# Side-chain changes in a nanobody against tRNA-specific adenosine deaminase

The target is a bacterial tRNA-specific adenosine deaminase, the enzyme that converts adenosine to inosine at the tRNA wobble position.

Target sequence: MAEALEEARQAAEVGEIPVGAVLVRAGQIIARAHNARELDKDPTAHAELIVMREAAVLLGDWRLNECTLYVTLEPCFMCAGGIVNARVGTLVYGASDPKAGAVGSLGNVVADPRLNHRPDVIGGVGEAASADLLRTFFRARRKGGELGPRGRPDAAAGATEGRPGPA

The site centres on the target's D120–I122 strand and the loop that follows through V125, with Y70, T90 and V92 on nearby strands.

Starting nanobody, numbered sequentially rather than by an antibody scheme: QVQLQESGGGLVQAGGSLRLSCAASGSSVSISPVSWYRQAPGKQREWVATMLKYGELIYASSVEGRFTLSRDNAKNTVYLQMNSLKPEDTAVYYCNLPRRGEQYWGQGTQVTVSS

Predicted starting complex, target first:
């Protein structure tokens, strides 16, 4: 989790929502990333999807069933679906996302018995540190708006991305 | 099917030690992650530590260096050794095992640390 938190800190430094992820296989980190929606101009560039794609390329296989995914924020519906499709063995997440989370908050995609795969799930890991990064990031955006940064994710009055009360 | 039973809780003075046990049945502790969570009165349940299925150990920052996980596969049991206990460690401690989309919890064991 500490490496995923470091990726989340790096995201904040470049103006991305501070969500970080790492994928581990056999005790080794094989991929790491943070959110890159603004950097890549890609609405699907979530930390979870980036690391799963990178790991699949590295392993030469779309199946990640012997991998542990660490992510600082509860996955949304998109990423939770990706986790199921990639057959991730274990999911470890930090803060809950009551507005967008799909691993127990709004629903639970990864535990749905109708799907063909269900990872082992561990939540709340490093939750305070993950929540603090998000709270600090969104507090700074309000302050930065007064200092004159250009339009960031809140320009659409979007309150549903992973910032609103991860806990 | 899967059942977890915590034990080893009690009353201890600050600076003391306790070892909690989580005995599992219906699943093996060697093939599933096993976690400890705790809940103080009036607080939300919080994560304490996890042993991952490949043996990696992860700890909350508040307990790192003081708490140690171990496991005995022959007894299908995970242990939490708690040293240098503080009054803020007072809580009901729960063992958790995720398996096939389900979350299994023990009934909890009370740990009380007096100053």
């Amino acid at each position: 989790m500490a490496e995923a938190l470091e990726e989340a800190r790096q995201a904040a430094e470049v103006g991305e929502i501070p969500v970080g992820a790492v994928l581990v296989r056999a005790g080794q980190i094989i991929a790491r990333a943070h959110n890159a929606r603004e950097l890549d101009k890609d609405p699907t560039a979530h930390a979870e999807l980036i690391v799963m794609r990178e790991a699949a390329v590295l392993l030469g296989d779309w199946r990640l069933n012997e991998c542990t995914l660490y992510v600082t924020l509860e996955p949304c519906f998109m990423c939770a679906g990706g986790i199921v499709n990639a057959r991730v063995g274990t999911l470890v997440y930090g803060a809950s996302d009551p507005k967008a989370g799909a691993v127990g908050s709004l629903g639970n995609v990864v535990a749905d018995p109708r799907l063909n795969h269900r990872p082992d799930v561990i939540g709340g890991v490093g939750e305070a540190a993950s929540a603090d990064l998000l709270r600090t990031f969104f507090r700074a955006r309000r302050k930065g708006g007064e200092l004159g940064p250009r339009g960031r994710p809140d320009a659409a009055a979007g309150a549903t991305e992973g910032r609103p009360g991860p806990a | 099917q899967v059942q977890l039973q915590e034990s080893g809780g009690g009353l201890v003075q600050a600076g003391g030690s306790l070892r909690l046990s989580c005995a599992a049945s219906g699943s093996s502790v060697s093939i599933s992650p096993v976690s400890w969570y705790r809940q103080a009165p009036g607080k939300q349940r919080e994560w304490v530590a996890t042993m991952l299925k490949y043996g990696e150990l992860i700890y909350a920052s508040s307990v790192e260096g003081r708490f140690t996980l171990s496991r005995d596969n022959a007894k299908n049991t995970v242990y939490l050794q708690m040293n240098s206990l503080k009054p803020e460690d007072t809580a009901v401690y729960y063992c958790n095992l995720p398996r096939r989309g389900e979350q299994y919890w023990g009934q909890g064991t009370q740990v009380t640390v007096s100053s």

Initially, binder P33 rests against target D120 and I122, while binder K53 forms a salt bridge with that aspartate and binder P98 packs against it. Binder Y37 and Q103 hydrogen-bond to the target backbone at G123 and V121, respectively, and binder W47 covers target G124 and V125.

All structures and binding outcomes here are computed predictions, not measurements. Each trial modifies the best design so far, called the reference.

## Trial 1: P33R

P33R is predicted to impair binding severely. The CDR1 proline sits against target D120 and I122, whereas the variant has no reliable placement. Arginine could in principle pair with the aspartate, but is probably too long for this space.

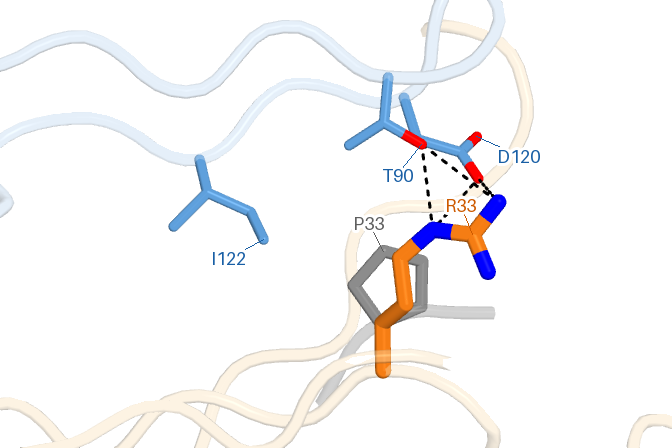
P33R beside target T90, D120 and I122, with the old side chain gray, the new one orange and target residues blue. Throughout, dashed lines are the polar contacts of just the one model drawn; only those that persist from model to model count as bonds in the text.

## Trial 2: P33T/T50Y

With P33T/T50Y, computed binding goes down sharply. The changes remove the packed proline and put a large ring in CDR2, where threonine only grazes target I122. No convincing complex emerges, and either change could be responsible.

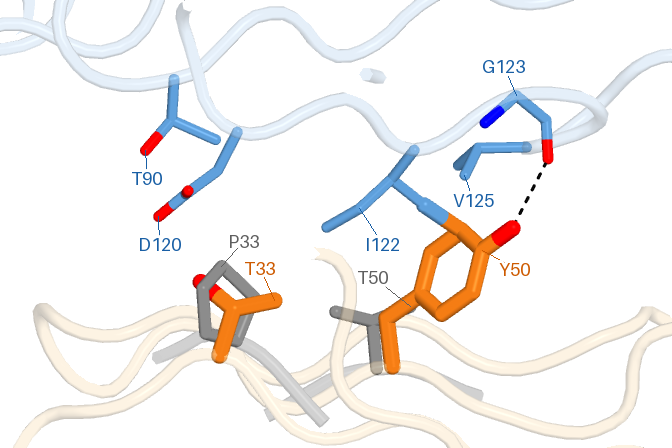
P33T/T50Y with target D120, I122, G123 and V125.

## Trial 3: Y54F

Y54F leaves predicted affinity about the same, so the reference stands. Either ring at this CDR2 position only brushes target E66, suggesting that the hydroxyl contributes little.

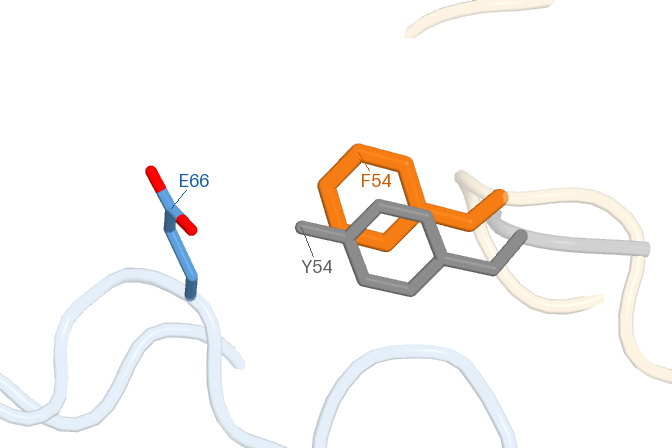
Y54F next to target E66.

## Trial 4: S35G/G101L

S35G/G101L is expected to be a much weaker binder. In the reference, binder S35 lightly contacts target I122, and binder G101 skims target A111 and R118. The variant's position is uncertain. Leucine may crowd the target or restrict CDR3, while the new glycine may loosen the end of CDR1.

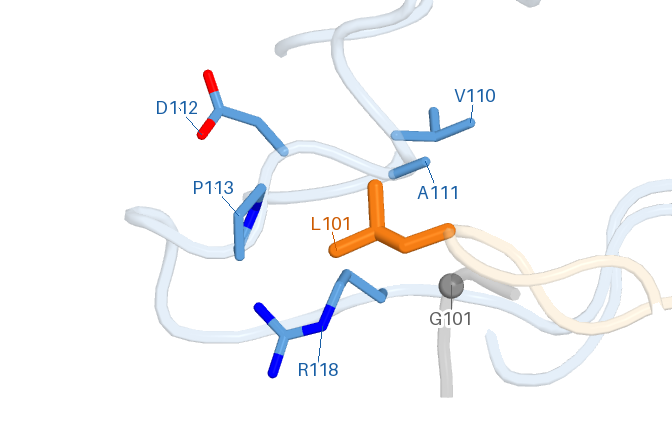
G101L, overlaid on the reference pose, near target A111, D112, P113 and R118.

## Trial 5: Q103N

The predicted effect of Q103N is negative. The CDR3 glutamine hydrogen-bonds to the backbone of target V121, but asparagine retains only a glancing contact. With one methylene fewer, the same amide apparently cannot reach.

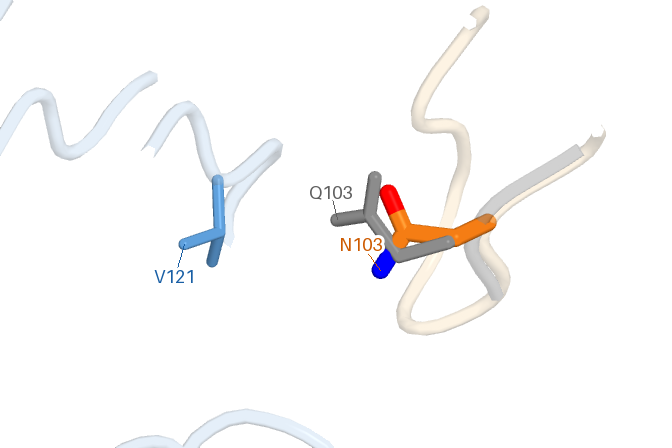
Q103N beside target V121.

## Trial 6: L52K/E56P

Predicted affinity decreases steeply with L52K/E56P. Binder L52 lies loosely against target Y70, T90 and I122, and binder E56 just reaches that tyrosine. The variant cannot be docked with confidence. A charge beside this largely nonpolar patch may be costly, or proline may distort CDR2.

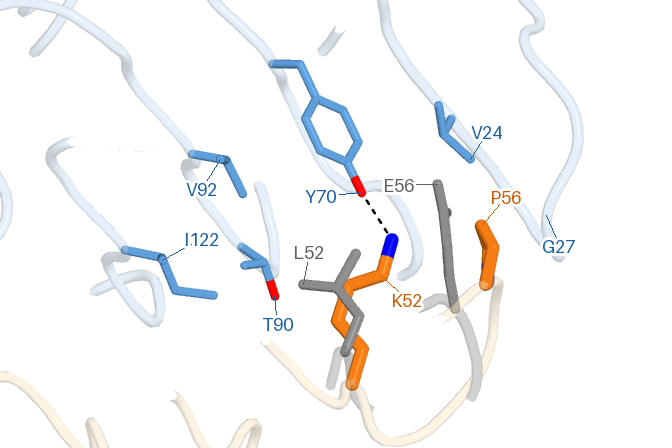
L52K/E56P with target Y70, T90, V92 and I122.

## Trial 7: P98Y/R100E

P98Y/R100E is predicted to impair binding greatly. Binder P98 normally rests on target D120, with binder R100 at the fringe of target R118 and D120. No dependable arrangement is found afterwards. Tyrosine might disrupt the proline's compact fit, but this trial cannot separate the changes.

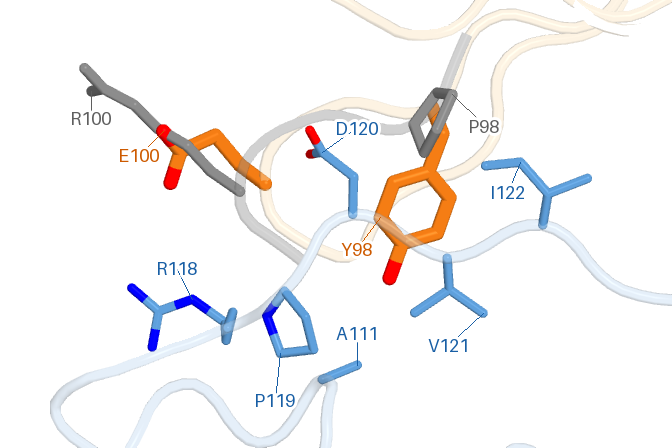
P98Y/R100E near target R118, P119 and D120.

## Trial 8: P33A/I58V

For P33A/I58V, the predicted effect is strongly negative. Both changes trim nonpolar surface, the first against target D120 and I122, the second near target Y70 and V125. Lost packing is a plausible cause, although the variant's contacts are too uncertain to read.

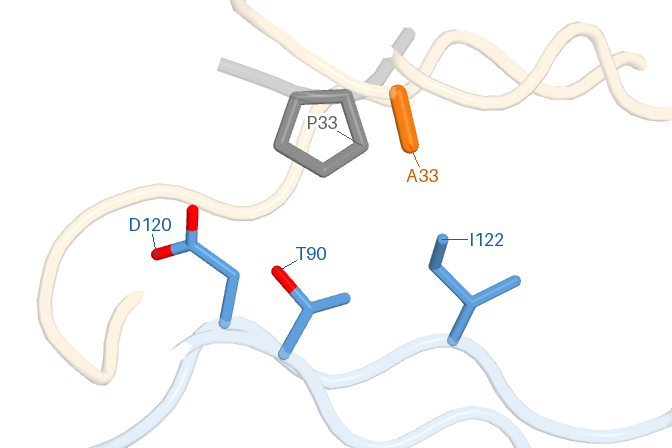
P33A with target T90, D120 and I122.

## Trial 9: Y54D

Computed binding holds roughly steady with Y54D, which is not kept. A marginal contact with target E66 gives way to one with target G27. Tolerance of both phenylalanine and aspartate suggests a peripheral position in this reference.

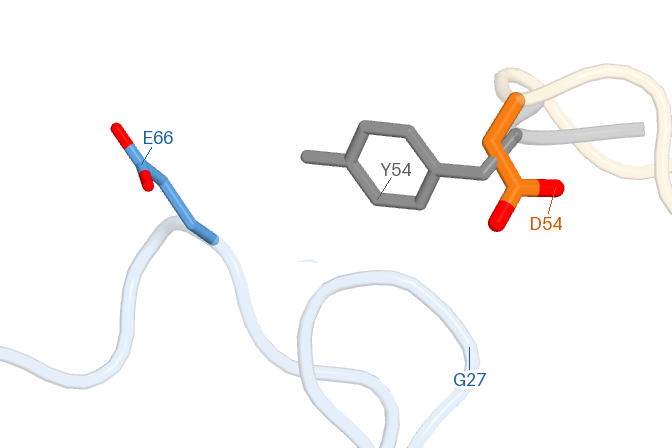
Y54D with target G27 and E66.

## Trial 10: I58L

The predicted effect of I58L is neutral. In CDR2, isoleucine grazes target Y70 and V125, whereas leucine settles against Y70 alone. The trade seems to bring no net benefit, and the starting design remains the reference.

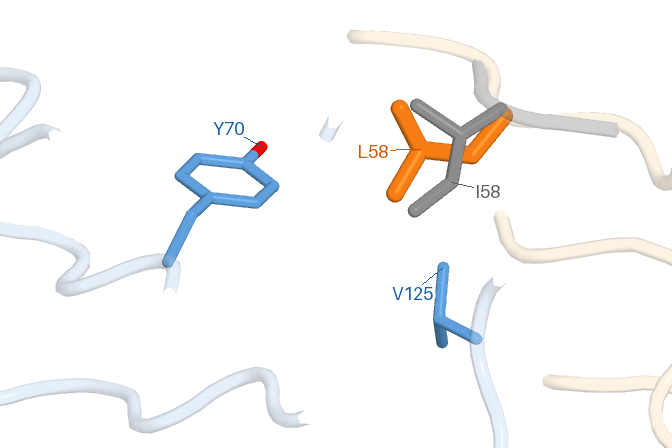
I58L near target Y70 and V125.

## Trial 11: T50N

T50N is expected to give a far weaker binder. The threonine makes only slight contact with target I122, yet replacing it leaves no credible bound model. That contact hardly explains the loss; the branched side chain may help support the nanobody's binding face.

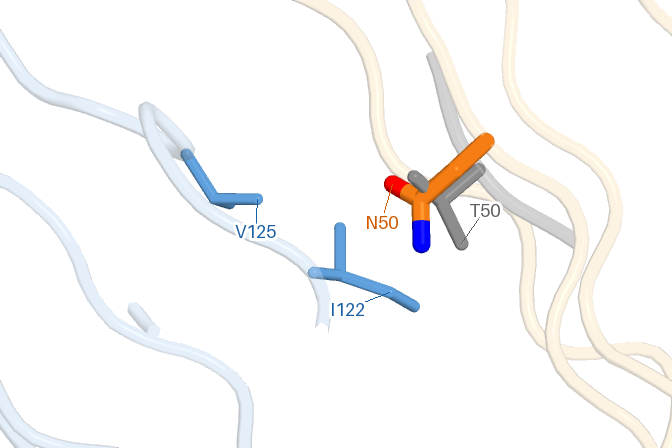
T50N beside target I122 and V125.

## Trial 12: L52F/P98V

Computed binding falls a long way with L52F/P98V. The changes add bulk near target Y70, T90 and I122 and remove the proline lying on target D120. The resulting complex is poorly defined, so crowding and an altered CDR3 shape both remain possible.

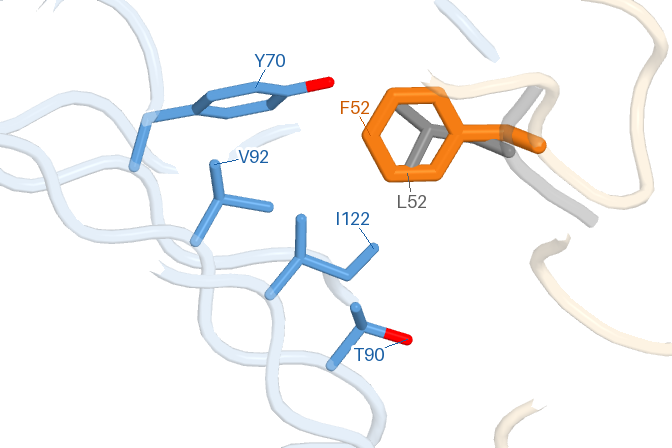
L52F with target Y70, T90, V92 and I122.

## Trial 13: P33N/L52I

P33N/L52I is predicted to improve binding and becomes the reference. Binder N33 preserves the packing against target I122 and adds hydrogen bonds to target T90 and D120. Binder I52 stays loosely in touch with target Y70 and I122, exchanging T90 for light contacts with T68 and V92. Elsewhere, binder Y54 now leans on target E66.

A compact amide seems well suited to a spot where a hydroxyl and a carboxylate adjoin a hydrophobic side chain. Still, neither change is tested alone, so the credit belongs to the pair.

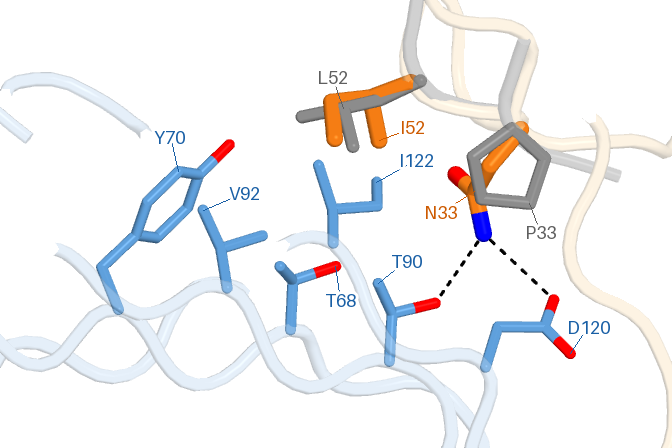
P33N/L52I among target T68, Y70, T90, V92, D120 and I122.

## Trial 14: R100E

Predicted affinity increases with R100E, which is carried forward alongside P33N/L52I. Old and new side chains both merely skirt target R118 and D120, so contacts do not explain the gain. Glutamate may relieve repulsion from target R118, although the acidic D120 is also close. The result points toward P98Y as the problem in trial 7, with the caveat that the background differs.

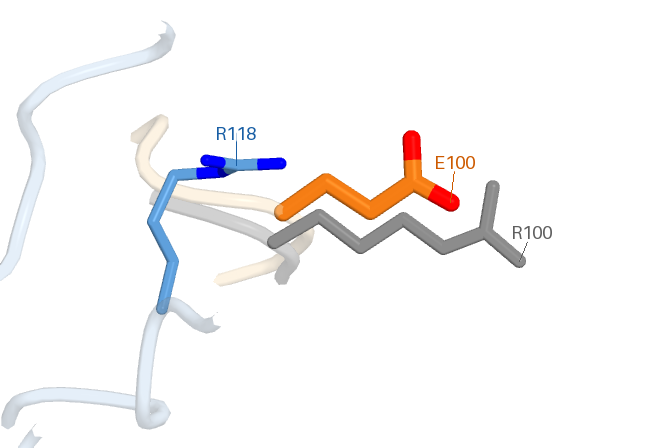
R100E next to target R118.

## Trial 15: N33W/E56F

N33W/E56F is expected to bind much more weakly. In the current reference, binder N33 hydrogen-bonds to target T90 and D120, and binder E56 to target Y70. The variant finds no trustworthy binding mode. The aromatic replacements probably sacrifice those bonds, and tryptophan may be too bulky, as suspected for arginine.

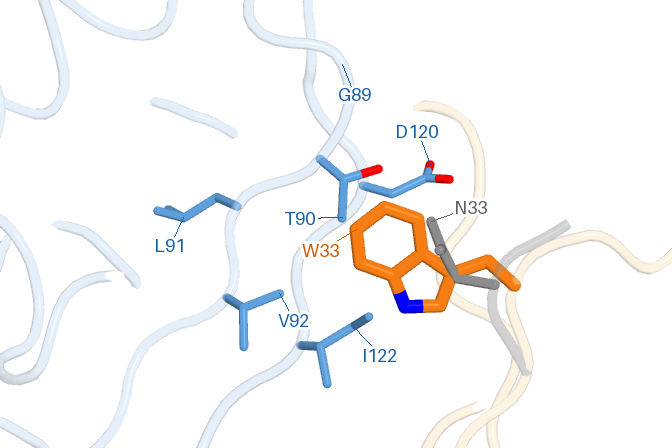
N33W, overlaid on the reference pose, with target T90, V92, D120 and I122.

## Trial 16: I58V

With I58V, computed binding goes down, and isoleucine stays. Valine keeps the faint contact with target Y70 but loses that with target V125. Leucine also loses V125 in trial 10, but may compensate by packing more closely on Y70, which the shorter valine does not do.

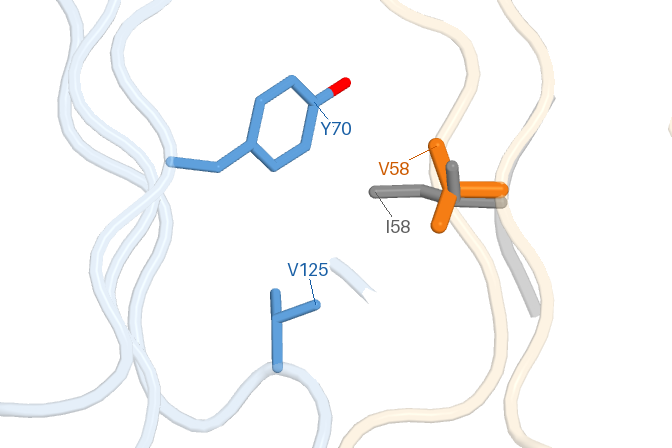
I58V near target Y70 and V125.

## The final design: P33N/L52I/R100E

The best design carries P33N/L52I/R100E. It is predicted to bind far better than the start, with a confidently modelled interface.

Final sequence: QVQLQESGGGLVQAGGSLRLSCAASGSSVSISNVSWYRQAPGKQREWVATMIKYGELIYASSVEGRFTLSRDNAKNTVYLQMNSLKPEDTAVYYCNLPREGEQYWGQGTQVTVSS

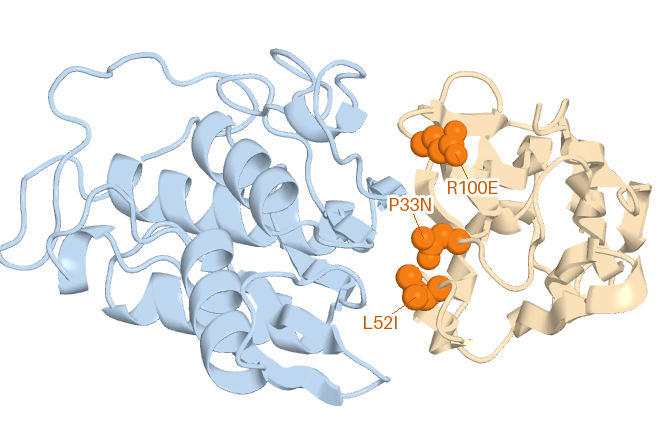
The final complex, with the target pale blue, the binder pale orange and the P33N/L52I/R100E side chains as orange spheres.

## What this target wants from a binder

The predictions favor compact, well-placed side chains around target D120 and I122. In the binder, that means asparagine at 33 for hydrogen bonds, paired with isoleucine at 52, plus lysine at 53 for the salt bridge and proline at 98 for packing. Binder Y37 and Q103 engage the target backbone, the latter apparently needing glutamine's reach, while binder W47 covers target V125. The roles of binder Y37, W47 and K53 rest on modelled contacts alone.

Around this core, the favored binder keeps threonine at 50, a hydrogen-bonding glutamate at 56 and isoleucine or leucine at 58, with glutamate preferred to arginine at 100. Position 54 looks permissive, at least in the starting design.

The predictions argue directly against P33R, T50N, I58V and Q103N. Evidence from paired changes also suggests caution with bulky residues at binder positions 33, 50, 52 and 101, a charge at 52, and replacing P98.